How does a protein grip a surface where aromatic rings lie close to charged side chains? Covering a ring removes it from water, which is usually favorable, but covering a charge is costly unless a polar partner takes the water's place. That is the problem posed by this largely helical site on a LAGLIDADG homing endonuclease domain-containing protein from Halimedineae.

The target sequence, possibly one domain of the protein: MIKKIPEKHGYYITGFTDGEGSFNISFRKRNDYLIGWKVTPCFNISQDEREILAWIKNILKCGTIRFRKDGVWMFEVNNQKALNQIILPFFDRFRFLSKKKKLQYQKFVNY

The starting binder, a nanobody: QVQLVESGGGLVQAGGSLRLSCAASGNIPSSYVMGWYRQTPGSQRELVATIFSRRRGRAGNTNYVDSVKGRFTISGDNAKNTVYLQMSSLKPEDTAVYYCNLMSFPKHSPGAYDYWGQGTQVTVSS

Here is the predicted structure of the unmutated complex.
Amino acid sequence: MIKKIPEKHGYYITGFTDGEGSFNISFRKRNDYLIGWKVTPCFNISQDEREILAWIKNILKCGTIRFRKDGVWMFEVNNQKALNQIILPFFDRFRFLSKKKKLQYQKFVNY
Amino acid sequence: QVQLVESGGGLVQAGGSLRLSCAASGNIPSSYVMGWYRQTPGSQRELVATIFSRRRGRAGNTNYVDSVKGRFTISGDNAKNTVYLQMSSLKPEDTAVYYCNLMSFPKHSPGAYDYWGQGTQVTVSS
């Protein structure tokens, strides 16, 4: 439950996400869709070191970690239930400090 | 076990500058985040700035609360395991005890370890 996360942990995850995180909406061409595109929201964090991402996954209780070909670790959440029940409530409680990331998050939430 | 020692606090007039240092010693893993917090009497400690552990050839990410952005700069010296807070354009509301924090992420541990310094007083007179 998001309310059980200590404020310091939430604070560090949000601060880390401000620098290393991204809220993305991917578009994939799909002729089986009426509009011809599949739209997939995704939250991700990239990092050279797996340990920080493993800690974030353990705190959030969601997401997957993979290793990219370019040598970067990636924490990802693209499951809509996890996005709506965990990721969005988390960042609504532990709000971003930078104007840039606040705007990116707001666009993601409104989509 | 990690020990943190802050230094550089003191009395300064409004508009002045101070540089705080936090030296970390002990068994410091390669993955960590360090931060500066501050506290006034009767209030909880509040985050000021963070810096994440450095990667090869790259400075670690930094972040600031809005009230200090543009005035304070956090930086690190990886060779000395030391983090600095350069404070400029100081205001009376910056008066507080400043604490250094380190949270480490060991490779095979189920969680993170949290370490605090003893604090250093910063007093900004008007």
């Amino acid at each position: 439950m998001i309310k059980k996360i200590p404020e310091k942990h939430g604070y560090y995850i949000t601060g880390f996400t401000d620098g290393e995180g991204s809220f993305n909406i991917s578009f994939r061409k799909r002729n089986d869709y009426l509009i011809g595109w599949k739209v997939t929201p995704c939250f991700n964090i990239s990092q050279d070191e797996r340990e920080i991402l493993a800690w974030i996954k353990n705190i959030l209780k969601c997401g997957t970690i993979r290793f990219r070909k370019d040598g970067v670790w990636m924490f990802e959440v693209n499951n809509q239930k996890a996005l709506n029940q965990i990721i969005l409530p988390f960042f609504d409680r532990f709000r971003f400090l930078s104007k840039k990331k606040k705007l990116q998050y707001q666009k993601f939430v409104n989509y | 076990q990690v020990q943190l020692v802050e230094s550089g606090g003191g009395l300064v007039q409004a508009g002045g500058s101070l540089r705080l240092s936090c030296a970390a010693s002990g068994n410091i893993p390669s993955s960590y985040v360090m931060g500066w917090y501050r506290q006034t009497p009767g209030s909880q400690r509040e985050l000021v700035a963070t810096i994440f552990s450095r990667r090869r050839g790259r400075a670690g990410n930094t972040n600031y609360v809005d009230s200090v952005k543009g005035r304070f700069t956090i930086s690190g010296d990886n060779a000395k395991n030391t983090v600095y807070l350069q404070m400029s354009s100081l205001k009376p509301e910056d008066t507080a005890v400043y604490y250094c924090n380190l949270m480490s992420f060991p490779k095979h541990s189920p969680g993170a370890y949290d370490y605090w310094g003893q604090g250093t007083q910063v007093t900004v007179s008007s």

Residues are numbered sequentially along each chain, not by an antibody scheme. All structures and binding effects described here are computed, and none is measured at the bench. Each mutant is made from the running best and compared with it, beginning with the starting nanobody.

## S104Q

What happens when S104Q puts a longer polar side chain in the binder's CDR3 loop? The mutant scores below the running best. Glutamine can reach farther than serine for a hydrogen bond, but neither design has a reliable placement on the target, so there are no contacts to explain the drop.

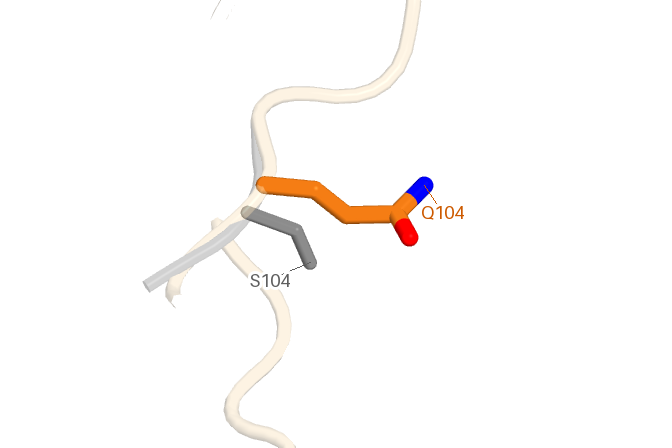
S104Q, with the old side chain in gray and the new in orange; target residues are blue in these close-ups, though none is near enough to appear here. These views use one predicted model apiece and draw its polar contacts as dashes; some don't hold up in repeat predictions, and the text doesn't count them.

## V33W

How does the binder respond to V33W, a much larger hydrophobic residue in CDR1? It scores below the starting design, and its position on the target remains unresolved. Tryptophan's double ring may need more room than valine's place allows, though that is an inference from size alone.

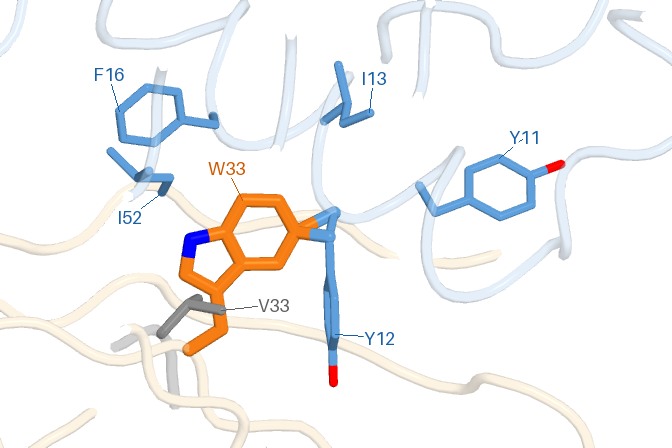
V33W with target residues Y11, Y12, I13, F16 and I52.

## P110R

Does it matter if P110R trades a rigid CDR3 proline for a flexible, positive arginine? The result is about level with the running best, and proline stays. With no dependable pose before or after, we cannot say what either residue touches.

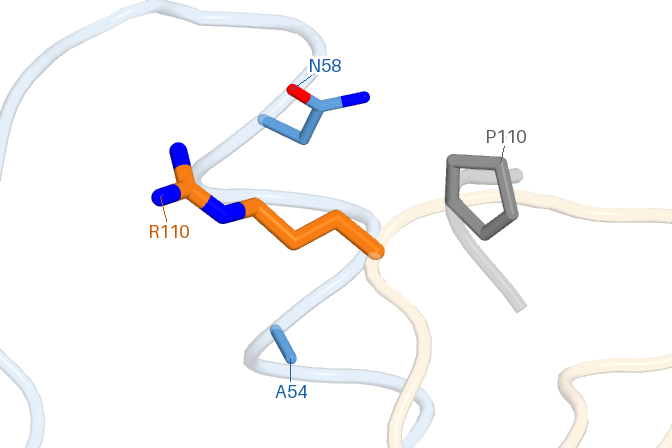
P110R beside target residues A54 and N58.

## S31R

What about a positive charge in CDR1, through S31R? This swap scores below the running best. The site offers several acidic residues, yet the binder still finds no clear pose, which suggests that opposite charge alone is not enough.

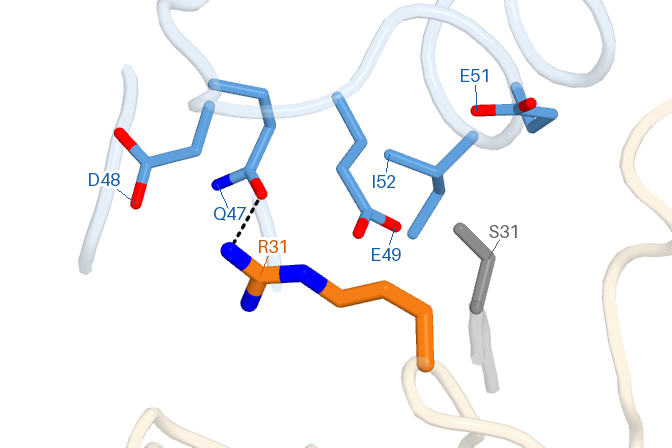
S31R with target residues Q47, D48, E49, E51 and I52.

## S31L

And if the same position turns hydrophobic, with S31L? Leucine also scores below serine. It adds bulk and gives up a hydroxyl, but without a trustworthy placement for either design, those effects cannot be separated.

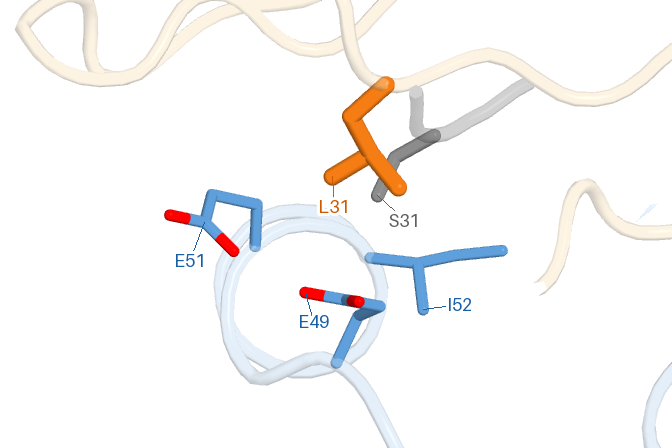
S31L near target residues E49, E51 and I52.

## M103I

Are two hydrophobic residues of similar size interchangeable, as in the CDR3 swap M103I? Here the mutant comes in below the running best. Isoleucine branches next to the backbone, whereas methionine is slender and flexible, so shape may matter, though there are no reliable contacts to confirm it.

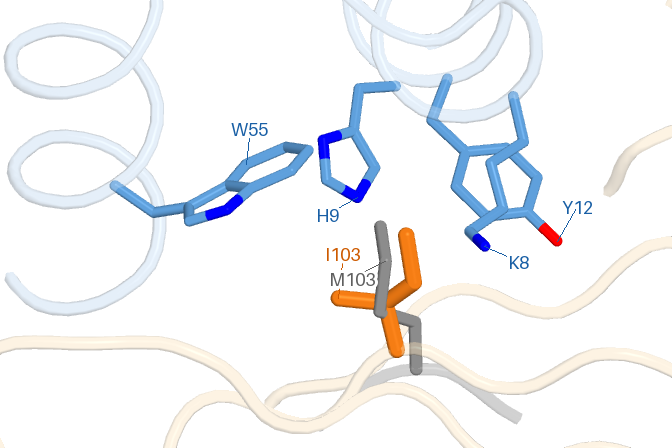
M103I with target residues K8, H9, Y12 and W55.

## S31Y

Where does S31Y land, keeping a hydroxyl in CDR1 but mounting it on a ring? It scores below the running best, again with the pose undetermined. Arginine, leucine and tyrosine differ in chemistry but are all larger than serine, so limited room is a reasonable guess.

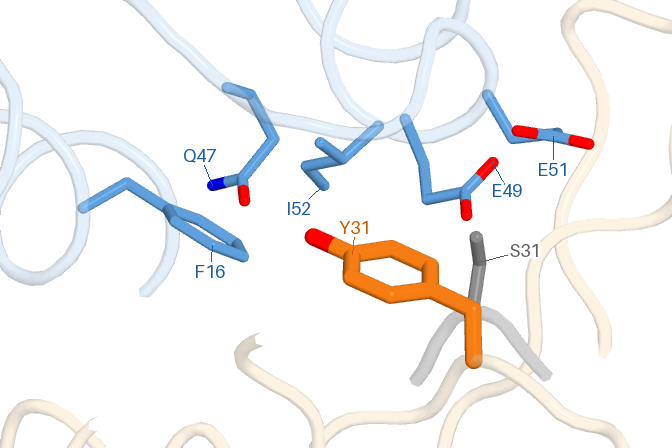
S31Y among target residues F16, Q47, E49, E51 and I52.

## F52V and N101Q

What comes of shrinking a CDR2 side chain with F52V while lengthening one in CDR3 with N101Q? The pair scores about the same as the running best, and neither swap is kept.

Unlike its parent, this mutant can be placed on the target. Binder V52 rests against target Y12, G15 and F16, a nonpolar patch suited to valine, and binder Q101 hydrogen-bonds to target Y12. A clearer pose, then, need not mean a higher score.

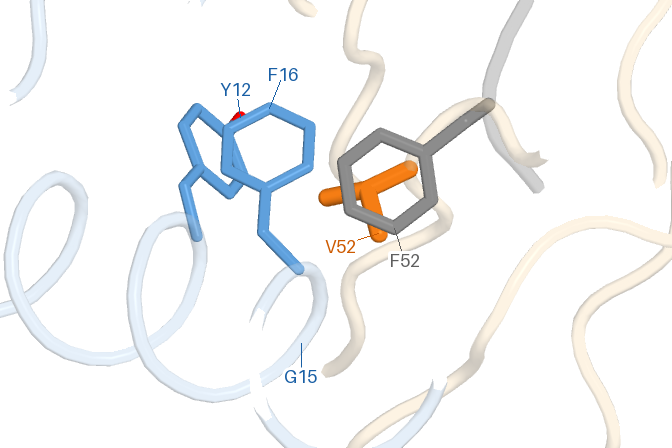
F52V with target residues Y12, G15 and F16.

## R55N

What follows when R55N replaces a long, charged CDR2 side chain with a short, neutral amide? The mutant scores above the starting design and becomes the running best.

The arginine version has no reliable contacts to compare. Binder N55 lies against target E20 and Q47, and it hydrogen-bonds to E20 and the backbone of target D48. An amide can both donate and accept hydrogen bonds, and its short reach may let the loop settle close to this acidic patch.

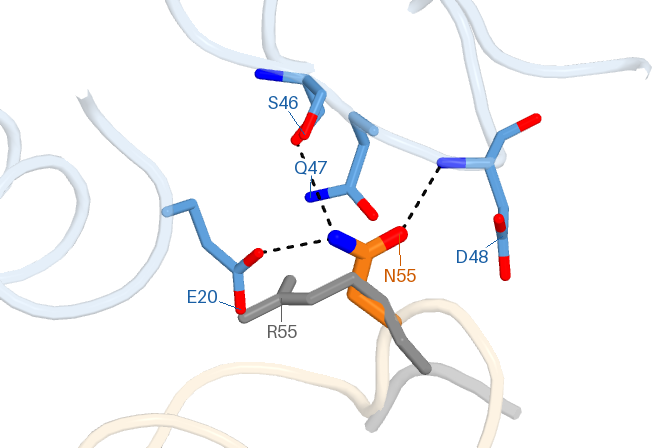
R55N with target residues E20, S46, Q47 and D48, the old binder laid onto the new pose.

## R56G and F105Y

Suppose R56G removes the neighboring CDR2 side chain while F105Y adds a hydroxyl in CDR3: what then? The mutant scores far below the running best and loses its defined pose.

In the parent, binder R56 forms a salt bridge with target E20, hydrogen-bonds to target S46, and holds target D48 through packing and a backbone hydrogen bond. Binder F105 nestles against target E51, I52 and W55. Glycine gives up the side-chain contacts and may loosen the loop, while tyrosine may bury a hydroxyl without a partner. Either swap, or both, could be responsible.

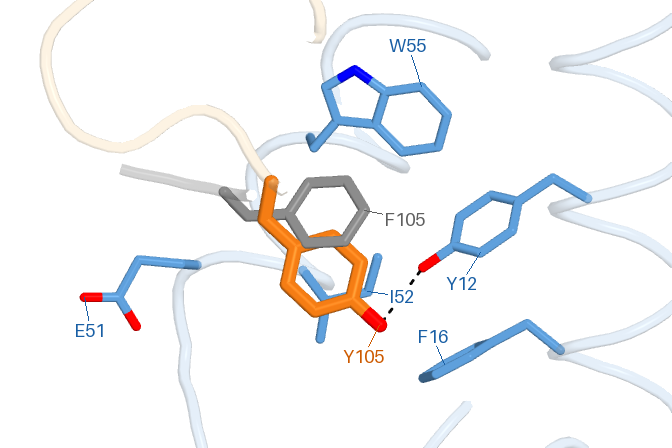
F105Y with target residues Y12, F16, E51, I52 and W55.

## M103L

How does CDR3 take M103L, with its branch one carbon farther out than isoleucine's? The score falls below the running best. Binder M103 lies against target H9, Y12 and W55, whereas the leucine mutant cannot be placed with confidence. In this version of the loop, flexible methionine may fit among those rings more easily than a branched residue.

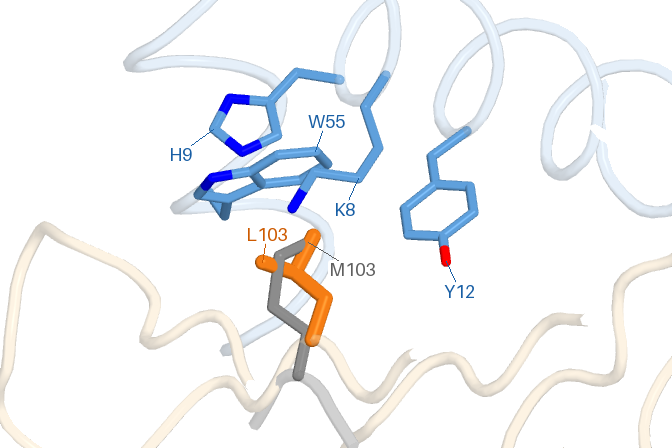
M103L beside target residues K8, H9, Y12 and W55.

## V33K

What does a charge do at CDR1 position 33, as in V33K? This mutant scores far below the running best. Binder V33 presses on target Y12, and with lysine the pose becomes uncertain. Since tryptophan also loses here, the position seems to favor a side chain that is both compact and nonpolar.

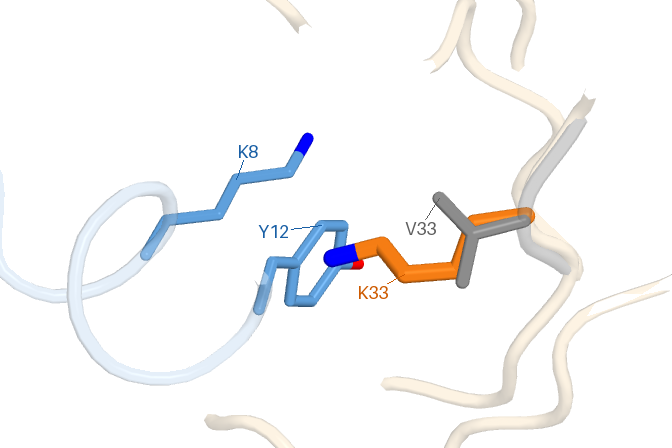
V33K laid onto the earlier design's pose, with target residues K8 and Y12.

## S31N

How does a small amide compare with serine in CDR1, through S31N? The two score roughly alike, so serine stays. Binder S31 only grazes target E49, E51 and I52, while N31 leans on E49 and hydrogen-bonds to it. That bond may merely repay the cost of displacing water. A modest polar residue seems tolerated, although the larger swaps were made before R55N and are not strictly comparable.

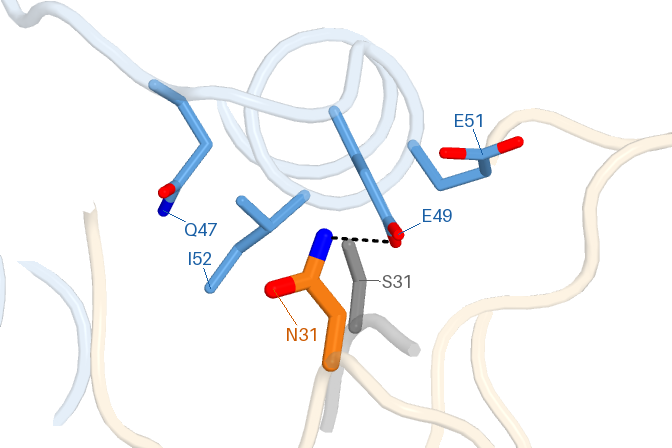
S31N with target residues Q47, E49, E51 and I52.

## M103L and A112P

What if M103L comes together with another CDR3 swap, A112P? The combination scores far above the running best and takes its place, carrying both swaps forward with R55N.

Binder L103 keeps methionine's contacts with target Y12 and W55 but not H9, and binder P112 sits against W55 as alanine did. Elsewhere, binder V33 gains contact with target F16, binder Y37 with target Y12, and binder R56 with target V72, while binder P110 leaves target N58.

M103L alone lowers the score of the same parent, so adding proline makes the difference when leucine is present. Proline restricts the backbone and may hold CDR3 in a shape where leucine fits. A112P is not tested alone, so whether leucine adds anything remains open.

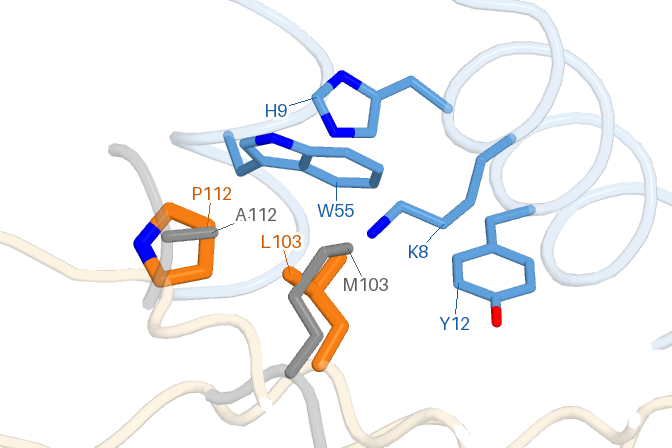
M103L and A112P with target residues K8, H9, Y12 and W55.

## M34V

What is the effect of M34V, a shorter, branched residue in CDR1? It scores above the running best and is kept. Binder M34 has no consistent contact with the target, V34 only brushes target Y12, and the salt bridge from binder R56 to target E20 disappears. These contacts do not explain the gain. Valine may act indirectly, by changing how CDR1 sits on the nanobody's core.

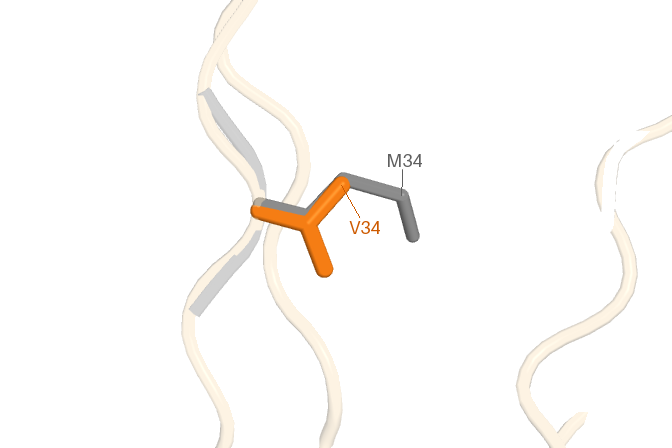
M34V, with no target residue close enough to be drawn.

## D114W

How does an aromatic ring fare in place of a CDR3 acid, with D114W? The mutant scores far below the running best. Binder D114 forms a salt bridge with target K8, and the tryptophan version has no dependable pose. Losing the charge pair is a likely cause, though the added bulk may also interfere.

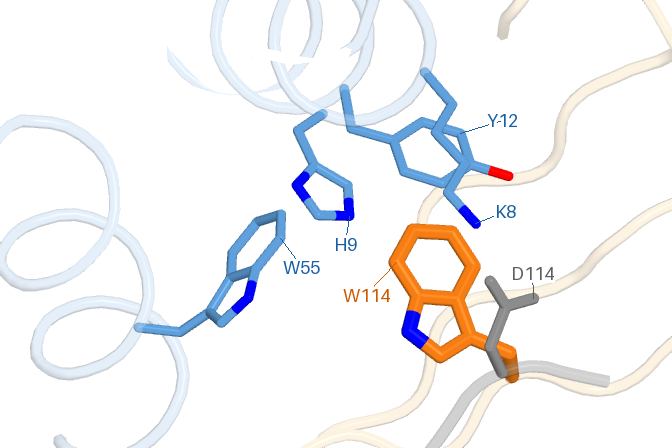
D114W with target residues K8, H9, Y12 and W55.

## What the predictions favor

The overall best carries M34V, R55N, M103L and A112P. It scores far above the start, and its interface is predicted with moderate confidence.

Its sequence: QVQLVESGGGLVQAGGSLRLSCAASGNIPSSYVVGWYRQTPGSQRELVATIFSRNRGRAGNTNYVDSVKGRFTISGDNAKNTVYLQMSSLKPEDTAVYYCNLLSFPKHSPGPYDYWGQGTQVTVSS

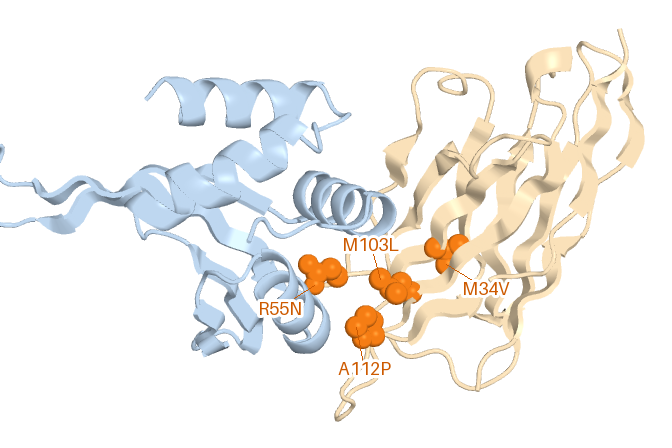
The whole final complex, with the target in pale blue, the binder in pale orange and the side chains that differ from the start as orange spheres.

So what does this target want? The predictions favor a fitted nonpolar cover for its aromatic residues. Binder V33, Y37, T50, F52 and L103 gather around target Y12, with binder Y37 and N101 supplying hydrogen bonds to it. Binder F52 also covers target G15 and F16, while binder L103, F105 and P112 meet target W55.

Around that center, they favor polar partners for the target's charges. Binder N55 offers a short amide and R58 a positive charge to target E20, binder S30, S31 and K107 engage target E49, and the acidic binder D114 pairs with target K8. Binder R56 keeps a backbone hydrogen bond to target D48, but its charge lies near target R68, a possible repulsion.

The predictions disfavor large residues at binder position 31, bulk or positive charge at 33, tryptophan in place of the acid at 114, and R56G combined with F105Y. They favor keeping 31 small and polar, 33 and 34 compact and nonpolar, and using leucine at 103 only with proline at 112.